Reshaping a minibinder for a Sulfuracidifex DNA-binding protein

The target is a DNA-binding protein from Sulfuracidifex, with this sequence: MDKIILDTAGFLAGIENAFPRVYTTAEVISEVKDSSSLMNLNMAISSGKVIVFKPKESSVKEALSYASKVKDYSLSKTDISILALALELKPCVVFTDDFSLQNVLKIAEIDYRSVKVNRKINEIREFYYKCESCGKTYSKYIEKCNICGSRVIKTRRNNH

The starting design is a 90-residue minibinder: SGADEREMNALQLRAYDILIAPNPTDAELRELARIARAASDLARRIERSGDDSPRARMLAEAARRQAEFLRRMVREYRRERREREEEERQ

Backbone model:
């Protein structure tokens, strides 16, 4: 059975309640600020349902190596901690909506799932709207560009 | 109680393979809905039992939150499927 790893969004969504056991890092725990979520999280930790794990230094170094390959300097300390944990606990599934983390997990060949299932998010990822005259881009369809009044056309993102 | 904890774990194990895989089938979505109802029923039984220990309260809350999460997932997957099917017909 693959180990389940949650980032902060996973705990805010209550995913830990859907699995017998989940793993996370101290960095993730420190980001949970809502008093209701924090109380439930602390109970789950004390019962052993949520395991707070410190990755080995070697796993952290491996995670930093992957982060350098994607050249994504927006990966937070929390993101690196989750990647390091995933490298150590394979096979595993990481639940996260953070695109930077998803990208590095994909390159590291670690399974991940989005926290939310949302058709509109997938649409934004694959397509955007671009003014054919001035090049202004929009996340939602509009009939005319707010800058120049020209037609806005649906454009496919080039990500294969 | 120990029986309630075993029931919660069983509900979680029933949902496990569906939740970690992409693209659940309609039958799998119906199974998630059944699990959500069972988790809600478990929460209510614990609450009605009169056991207000911290452990019982925690288990009832976990069961309620599992039910809420599973119901959201079913709704979101069904919405996504309807939207895809409408686009394919156009």
């Amino acid at each position: 059975m693959d180990k389940i790893i949650l980032d902060t969004a996973g705990f805010l969504a209550g995913i830990e309640n859907a699995f017998p056991r989940v793993y996370t890092t101290a960095e993730v725990i420190s980001e949970v600020k809502d008093s209701s979520s924090l109380m439930n999280l602390n109970m789950a930790i004390s019962s052993g349902k949520v395991i707070v794990f410190k990755p080995k230094e070697s796993s952290v170094k491996e995670a930093l190596s992957y982060a350098s390959k994607v050249k994504d300097y927006s990966l937070s300390k929390t993101d690196i901690s989750i990647l390091a944990l995933a490298l150590e606990l394979k096979p595993c599934v990481v639940f996260t909506d953070d695109f930077s983390l998803q990208n590095v997990l994909k390159i590291a060949e670690i399974d991940y799932r989005s926290v939310k299932v949302n058709r509109k998010i997938n649409e934004i990822r694959e397509f955007y709207y671009k003014c054919e005259s001035c090049g202004k881009t929009y996340s939602k369809y509009i009939e005319k560009c707010n800058i120049c009044g020209s037609r806005v056309i649906k454009t496919r993102r080039n990500n294969h | 109680s120990g029986a309630d904890e075993r029931e919660m774990n069983a509900l979680q194990l029933r949902a496990y393979d569906i939740l970690i895989a992409p693209n659940p089938t309609d039958a799998e979505l119906r199974e998630l809905a059944r699990i959500a109802r069972a988790a809600s029923d478990l929460a209510r039984r614990i609450e009605r039992s009169g056991d207000d220990s911290p452990r019982a309260r925690m288990l009832a809350e976990a069961a309620r939150r599992q039910a809420e999460f599973l119901r959201r997932m079913v709704r979101e997957y069904r919405r996504e499927r309807r939207e895809r099917e409408e686009e394919e017909r156009q």

The structures and binding effects described here may be plausible, but all are computed and none is measured.

The first step makes three replacements in the binder: Leu19Ser, Tyr77His and Glu87Asn. Leu19, in helix 1, rests against the target's Phe19. In helix 3, Tyr77 touches target Val117 and Glu87 forms a salt bridge with target Arg119. Predicted binding is greatly reduced, and the variant cannot be placed reliably on the target. Losing hydrophobic surface or the charge pair could be responsible, but their effects cannot be separated. The starting design remains the parent, the best design so far and the one to be edited next.

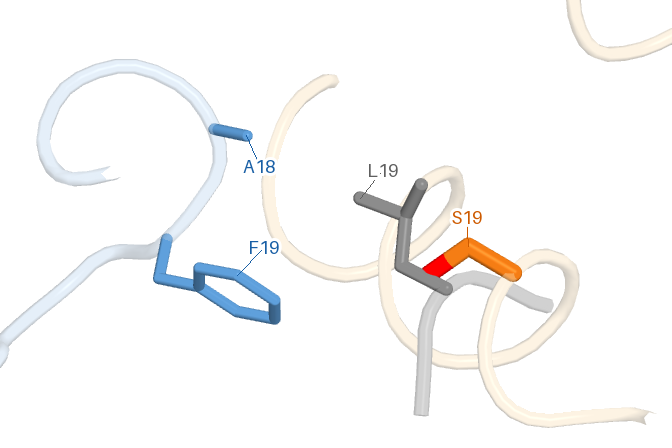
Leu19Ser overlaid on the parent's pose, with the old side chain in gray, the new one in orange and target residues Ala18 and Phe19 in blue. The close-ups each come from a single predicted structure, whose polar contacts are dashed; a bond that most other predictions lack is treated as absent in the text.

The second step combines Ile20Thr, Glu61Tyr and Glu83Asp. Ile20 in helix 1 touches target Phe19, and its backbone hydrogen bonds to target Arg113. In helix 3, Glu61 only grazes target Asn40, while Glu83 lies against target Arg119. Predicted binding is improved, and all three replacements are carried forward. Thr20 keeps the old contacts and adds target Val93, Tyr61 both packs against Asn40 and hydrogen bonds to it, and the shorter Asp83 hardly reaches Arg119. The added contacts probably outweigh the weakened one, though no single replacement can take the credit.

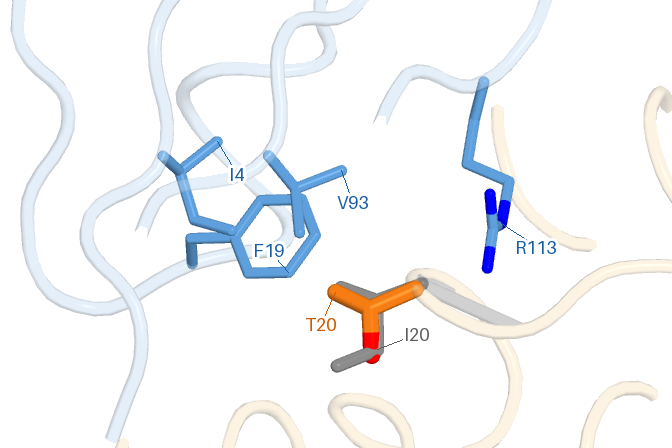
Ile20Thr among the target's Ile4, Phe19, Val93 and Arg113.

Next come Tyr16Phe, Ala62Gln and Glu76Gln. Tyr16 in helix 1 lies against the target's Met1, Ile4 and Phe19 and hydrogen bonds to the backbone of its Asp2. In helix 3, Ala62 brushes target Asn17, and Glu76 touches target Val117 and bonds to its backbone. Predicted binding is sharply reduced. Phe16 keeps the packing but has no hydroxyl for the hydrogen bond, Gln62 meets Asn17, and Gln76 retains only its bond. The binder's Tyr77 and Glu80 also leave Val117, and its Glu87 salt bridge breaks, so a general loosening along helix 3 may contribute.

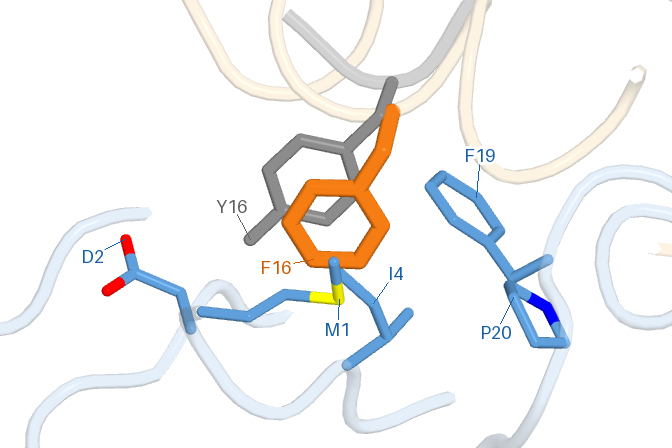
Tyr16Phe beside the target's Met1, Asp2, Ile4, Phe19 and Pro20.

Step four pairs Arg65Leu with Arg79Trp, both in helix 3. Arg65 leans on target Asn17, whereas Arg79 has no consistent partner on the target. The pair leaves predicted binding greatly reduced, with no dependable bound structure. Leucine may be a poor neighbour for a polar asparagine, but the bulky tryptophan could also be at fault.

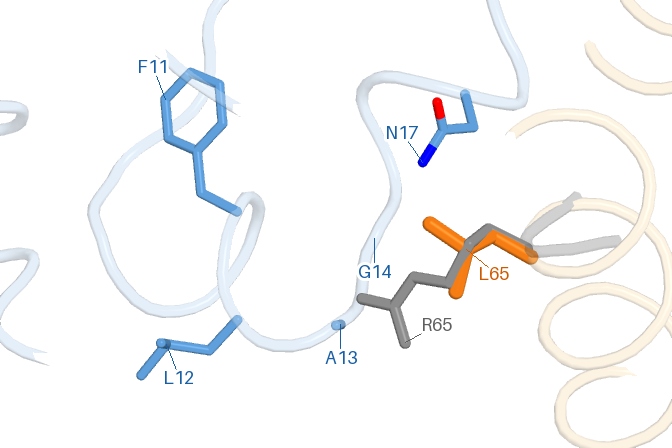
Arg65Leu superimposed on the parent's pose, near target Leu12, Ala13, Gly14 and Asn17.

Step five is a single replacement, Met58Tyr, at a helix 3 position that touches target Met43. Here predicted binding is improved. Tyr58 holds on to Met43 and also reaches target Ala44, which suggests that a broad, rigid ring covers this nonpolar patch of helix better than a slender methionine. The variant becomes the parent.

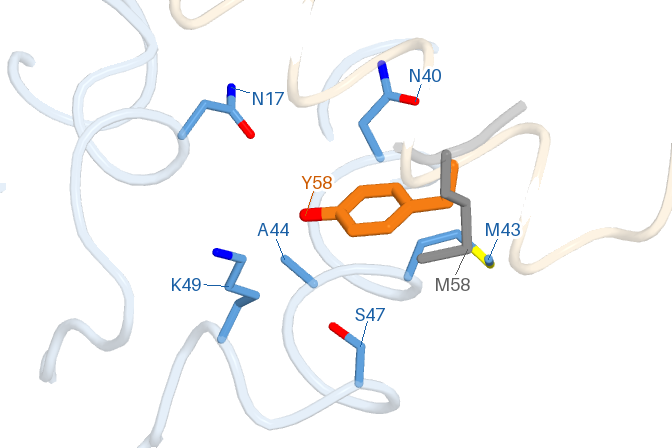
Met58Tyr facing the target's Asn40, Met43, Ala44 and Ser47.

In step six, Tyr16Phe is joined by Leu19Gln. Both original residues press on target Phe19, and Tyr16 also holds the target's N-terminal segment. Predicted binding is much reduced, and no trustworthy pose emerges. A polar amide is plausibly a poor substitute for leucine beside an aromatic ring, although this step cannot distinguish that from the loss of the tyrosine hydroxyl.

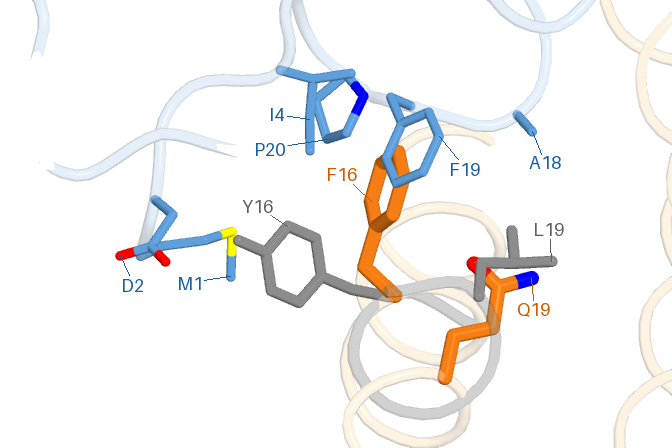
Tyr16Phe and Leu19Gln overlaid on the parent's pose, with target Met1, Asp2, Ile4 and Phe19.

Step seven introduces Thr20Pro at the end of helix 1 and Ala21Leu in the following loop. Thr20 touches target Phe19 and makes the backbone hydrogen bond to target Arg113, which Ala21 just skims. The result is strongly reduced predicted binding, with the binder's position left uncertain. Proline restricts the backbone and lacks an amide hydrogen, so it may distort this helix end, but the larger leucine cannot be ruled out.

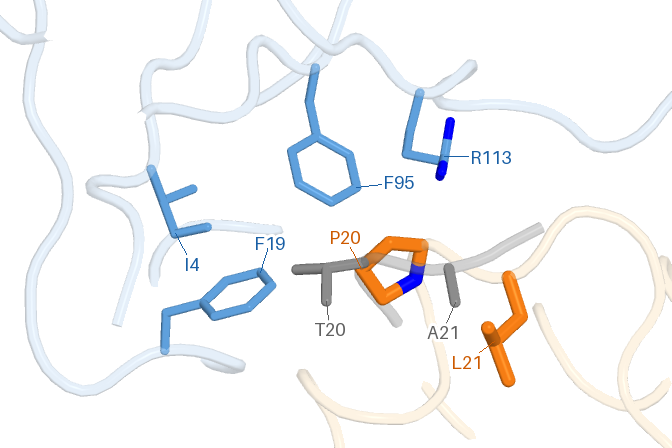
Thr20Pro and Ala21Leu set on the parent's pose, near target Ile4, Phe19, Phe95 and Arg113.

Phe69Tyr is tested alone in step eight. Phe69 sits midway along helix 3, against the target's Ile15 and Ala18. Predicted binding is greatly reduced, and the complex has no reliable arrangement. An extra hydroxyl may be awkward to fit against this nonpolar patch in the current parent, but there are no contacts to confirm that explanation.

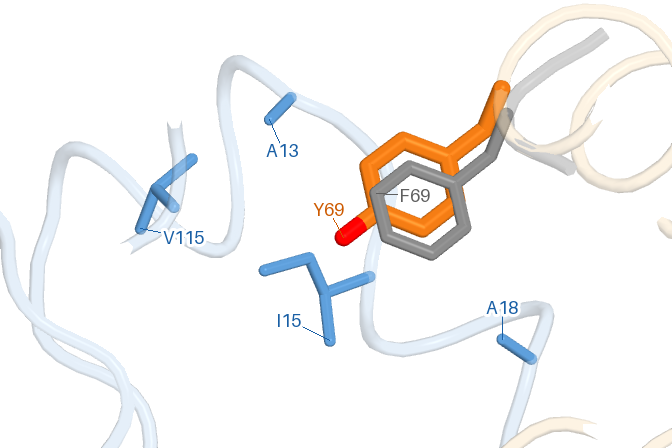
Phe69Tyr superimposed on the parent's pose, with target Ala13, Ile15, Ala18 and Val115.

Step nine brings together Tyr16Phe and Arg65Leu, changing the residue that bonds to target Asp2 and one that rests on target Asn17. Predicted binding is reduced. Both new side chains keep the old packing, but the Asp2 bond disappears and the binder shifts. Its Met73, Glu76 and Tyr77 now meet target Lys116, while its Thr20 leaves target Phe19. Binder Arg72 and Glu76 also lose their hydrogen bonds to the target backbone at Ala13 and Val117. The fresh packing apparently does not repay these losses.

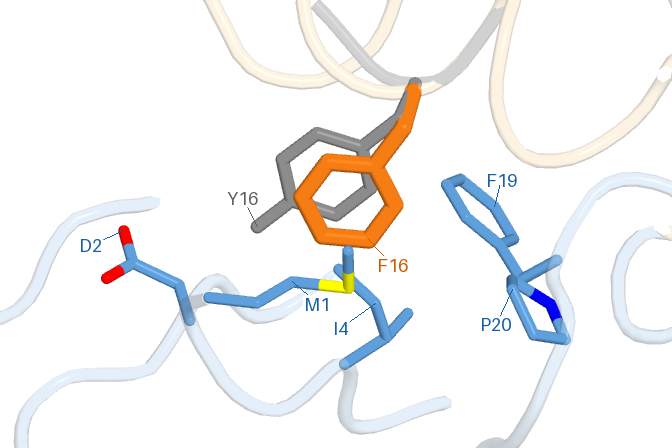
Tyr16Phe with target Met1, Asp2, Ile4, Phe19 and Pro20 around it.

Step ten isolates Leu19Gln, replacing the leucine that lies on target Phe19. Predicted binding is severely reduced. The binder adopts a different pose, in which Gln19 touches target Ile121 instead. This replacement could by itself account for the result of step six, and it suggests that hydrophobic contact with Phe19 helps set the binder's orientation.

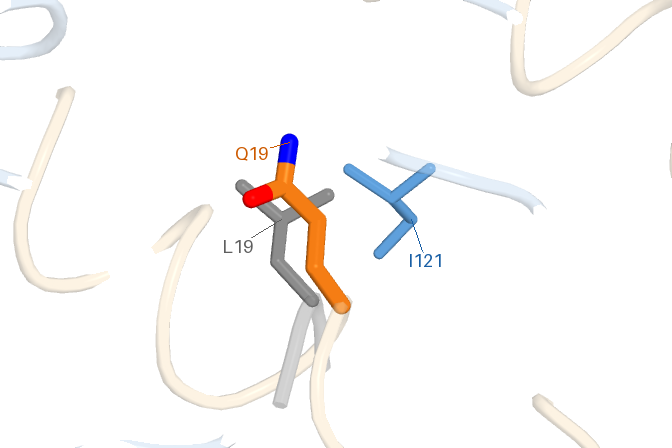
Leu19Gln beside target Ile121, with the parent overlaid on the new pose.

Step eleven tries Gln12Lys, Leu19His and Arg65Tyr. Gln12, in helix 1, hydrogen bonds to the target backbone at Asn17 and Phe19 and nestles against the target's Ala18, Phe19 and Pro20. Binder Leu19 and Arg65 touch the same stretch, at Phe19 and Asn17 respectively. Predicted binding is again greatly reduced, and no convincing complex is found. Another polar residue at position 19 is one suspect, and lysine's inability to mimic glutamine's amide is another.

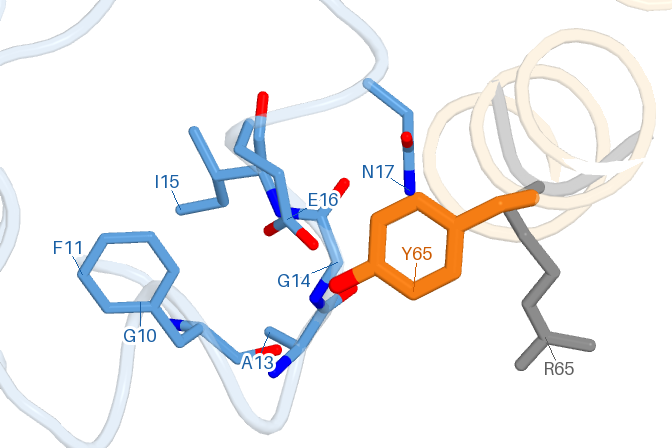
Arg65Tyr placed on the parent's pose, near target Ala13, Gly14, Ile15, Glu16 and Asn17.

Step twelve makes Ala62Ser and Gln66Met, one turn apart on helix 3. In this parent both original residues touch target Asn17, and Gln66 also meets target Ala18. With the pair, predicted binding is improved, so both pass into the parent. Ser62 forms a hydrogen bond to Asn17, and Met66 covers the same residues as the glutamine did. Elsewhere, binder Leu13 leaves target Pro20, and binder Arg84 comes close to the similarly charged target Arg119. The new bond, a less polar surface over Ala18, or both may outweigh those drawbacks.

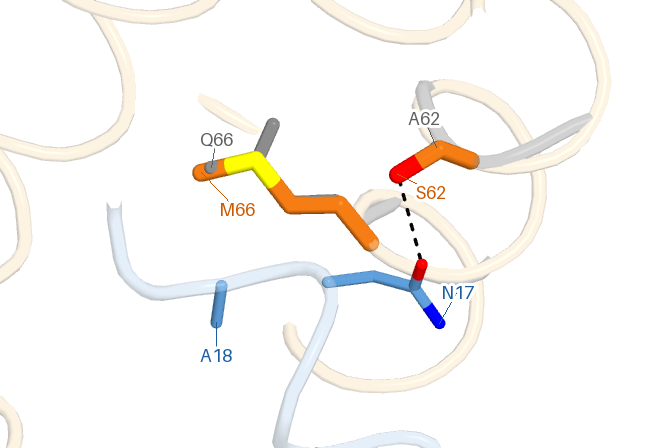
Gln66Met and Ala62Ser at target Asn17 and Ala18, with the parent overlaid on the new pose.

Step thirteen is Gln12Asp alone, at the residue that bonds to the backbone of target Asn17 and Phe19. Predicted binding is greatly reduced. Asp12 keeps the packing and gains a salt bridge to target Lys49, while binder Leu13 regains target Pro20 and binder Tyr61 recovers a hydrogen bond to target Asn40. The bonds from position 12 to the backbone are gone, however, and they seem to matter more. Glutamine can both donate and accept hydrogen bonds, whereas the shorter, charged aspartate can only accept them.

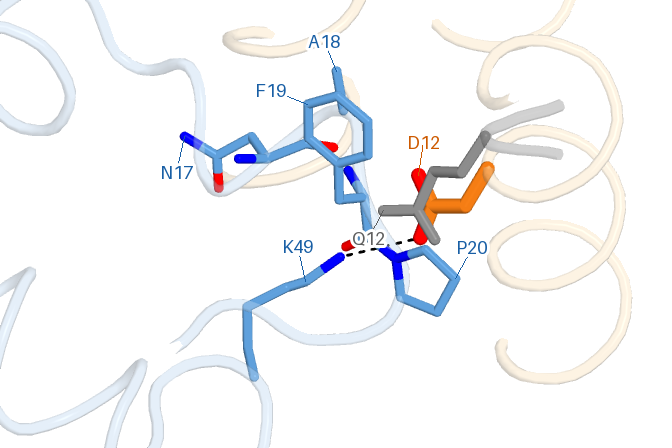
Gln12Asp among the target's Asn17, Ala18, Phe19, Pro20 and Lys49.

Met66Ala and Phe69Tyr make up step fourteen. Met66 covers target Asn17 and Ala18, and Phe69 covers target Ile15 and Ala18. Predicted binding is essentially unchanged, and the parent stays. Ala66 reaches only Asn17, Tyr69 packs as the phenylalanine did, and binder Thr20 loses its backbone bond to target Arg113. The contrast with step eight suggests that the cost of Tyr69 depends on its surroundings, though the contacts do not show how.

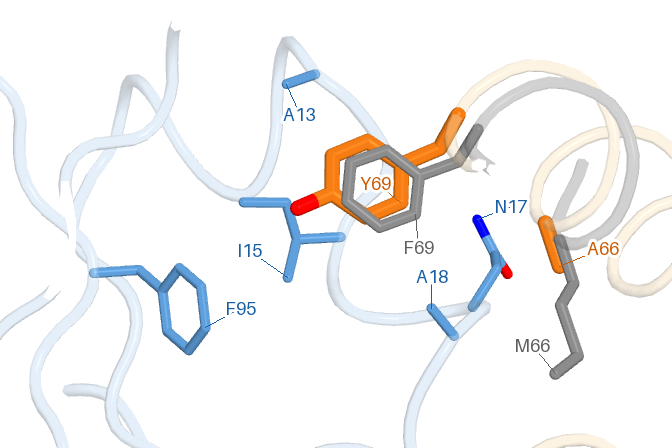
Phe69Tyr and Met66Ala with target Ala13, Ile15, Asn17, Ala18 and Phe95.

Step fifteen combines Tyr16Phe, Met66Gly and Glu80Lys. Tyr16 holds the target's N-terminal segment and Phe19, Met66 lies over target Asn17 and Ala18, and Glu80 in helix 3 touches target Val117 and forms a salt bridge with target Arg119. Predicted binding comes out about the same, and nothing is kept. Phe16 preserves the ring's packing and touches target Asp2, while Gly66 and Lys80 scarcely reach the target. The binder's salt bridges to Arg119 vanish, but so does the close approach of its Arg84, and its Leu13 returns to target Pro20. These effects may offset one another. In this setting, at least, the Tyr16 hydroxyl and the Met66 side chain are dispensable.

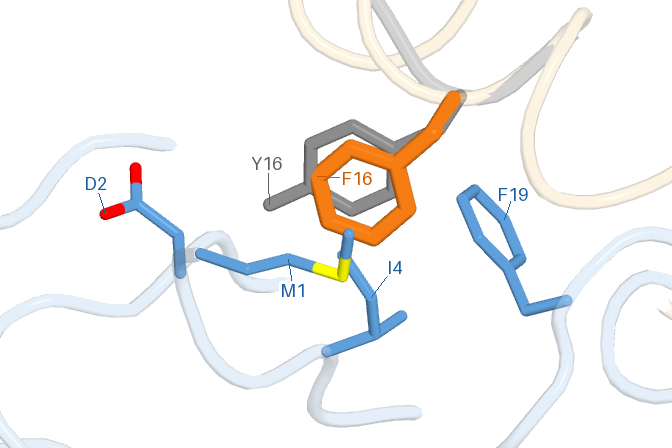
Tyr16Phe against target Met1, Asp2, Ile4 and Phe19.

In step sixteen, Leu19Ile alters the helix 1 residue resting on target Phe19. Predicted binding is effectively unchanged, so leucine stays. Ile19 maintains that contact and adds target Phe95, while binder Thr20 loses target Val93. Set beside the serine, glutamine and histidine variants, this suggests that hydrophobic character matters more here than exact shape.

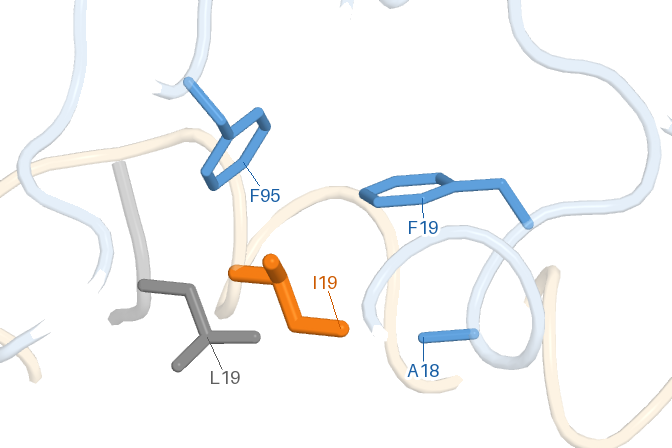
Leu19Ile next to the target's Ala18, Phe19 and Phe95.

Step seventeen makes Pro22Met in the loop after helix 1, where the proline touches target Arg113. There is no appreciable change in predicted binding, and the parent is retained. Met22 lies against the same arginine, so its longer side chain seems to find nothing more to hold.

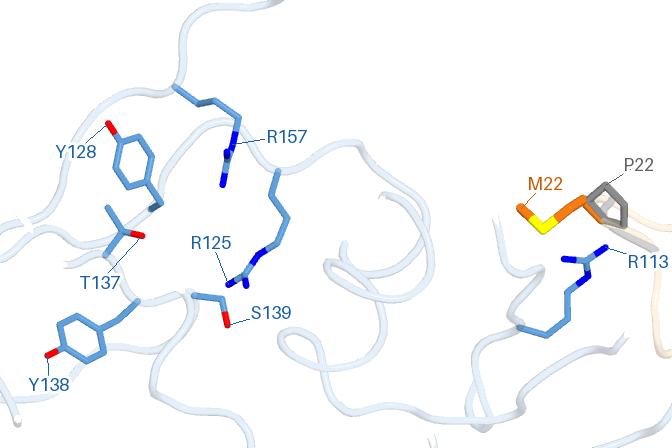
Pro22Met with target Arg113, Arg125, Thr137, Tyr138 and Ser139.

Step eighteen applies Pro54Phe, Phe69Tyr and Glu80Asp along helix 3. Pro54 grazes target Met43, Phe69 sits on target Ile15 and Ala18, and Glu80 engages target Val117 and Arg119. Predicted binding is about unchanged, and the replacements are not adopted. In a shifted pose, Phe54 settles against Met43, Tyr69 keeps the ring's contacts, and Asp80 touches only Val117. Binder Tyr58 trades target Asn40 for Ser47, binder Arg65 loses a bond to the backbone of target Leu12, and the salt bridges to Arg119 break. Added packing may balance the lost polar contacts.

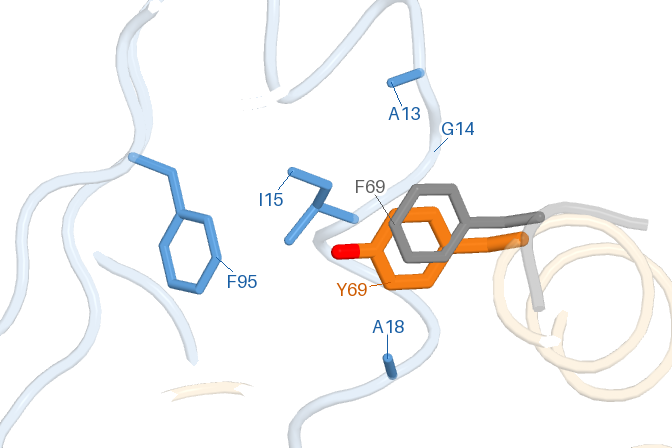
Phe69Tyr beside target Ala13, Gly14, Ile15, Ala18 and Phe95.

The best design overall is the one from step twelve, carrying Ile20Thr, Met58Tyr, Glu61Tyr, Ala62Ser, Gln66Met and Glu83Asp. Its predicted binding is greatly improved over the start, and its interface is modelled with confidence. Its sequence is: SGADEREMNALQLRAYDILTAPNPTDAELRELARIARAASDLARRIERSGDDSPRARYLAYSARRMAEFLRRMVREYRRERRDREEEERQ

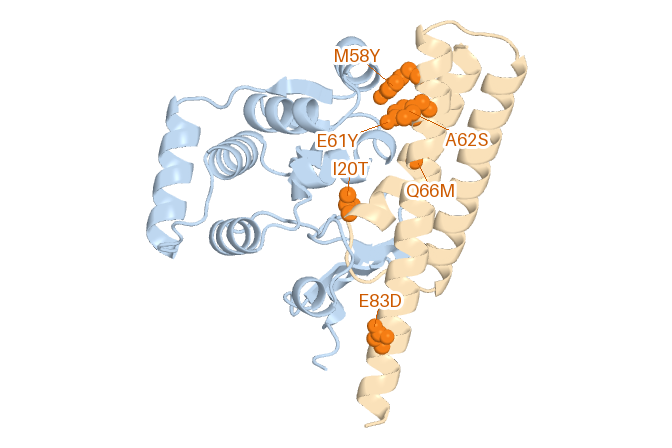
The whole final complex, with the target in pale blue, the binder in pale orange and side chains that differ from the start as orange spheres.

The predictions favor a binder that grips the target's Ile15 to Pro20 stretch with helices 1 and 3. On helix 1, that means glutamine at position 12 to hydrogen bond with the target backbone, an aromatic ring at 16, and leucine or isoleucine at 19 against target Phe19. Threonine fits at 20. On helix 3, tyrosine at 58 over target Met43 and Ala44 is the only gain traced to a single replacement. Tyrosine at 61, serine at 62 and methionine at 66 belong to favorable combinations, although smaller residues can be tolerated at 66. Phenylalanine is the safer ring at 69, since tyrosine is accepted only in some settings.

Farther along helix 3, the favored design contacts target Val117 through positions 73, 76, 77 and 80, and offers target Arg119 glutamates at 80 and 87, though some variants lose those salt bridges at little net predicted cost. The clearest things to avoid are a polar residue at 19 and giving up the backbone hydrogen bonds at 12, even in exchange for a salt bridge. Proline at 20 and replacements of binder Arg65 also look risky, but that evidence comes only from combined edits.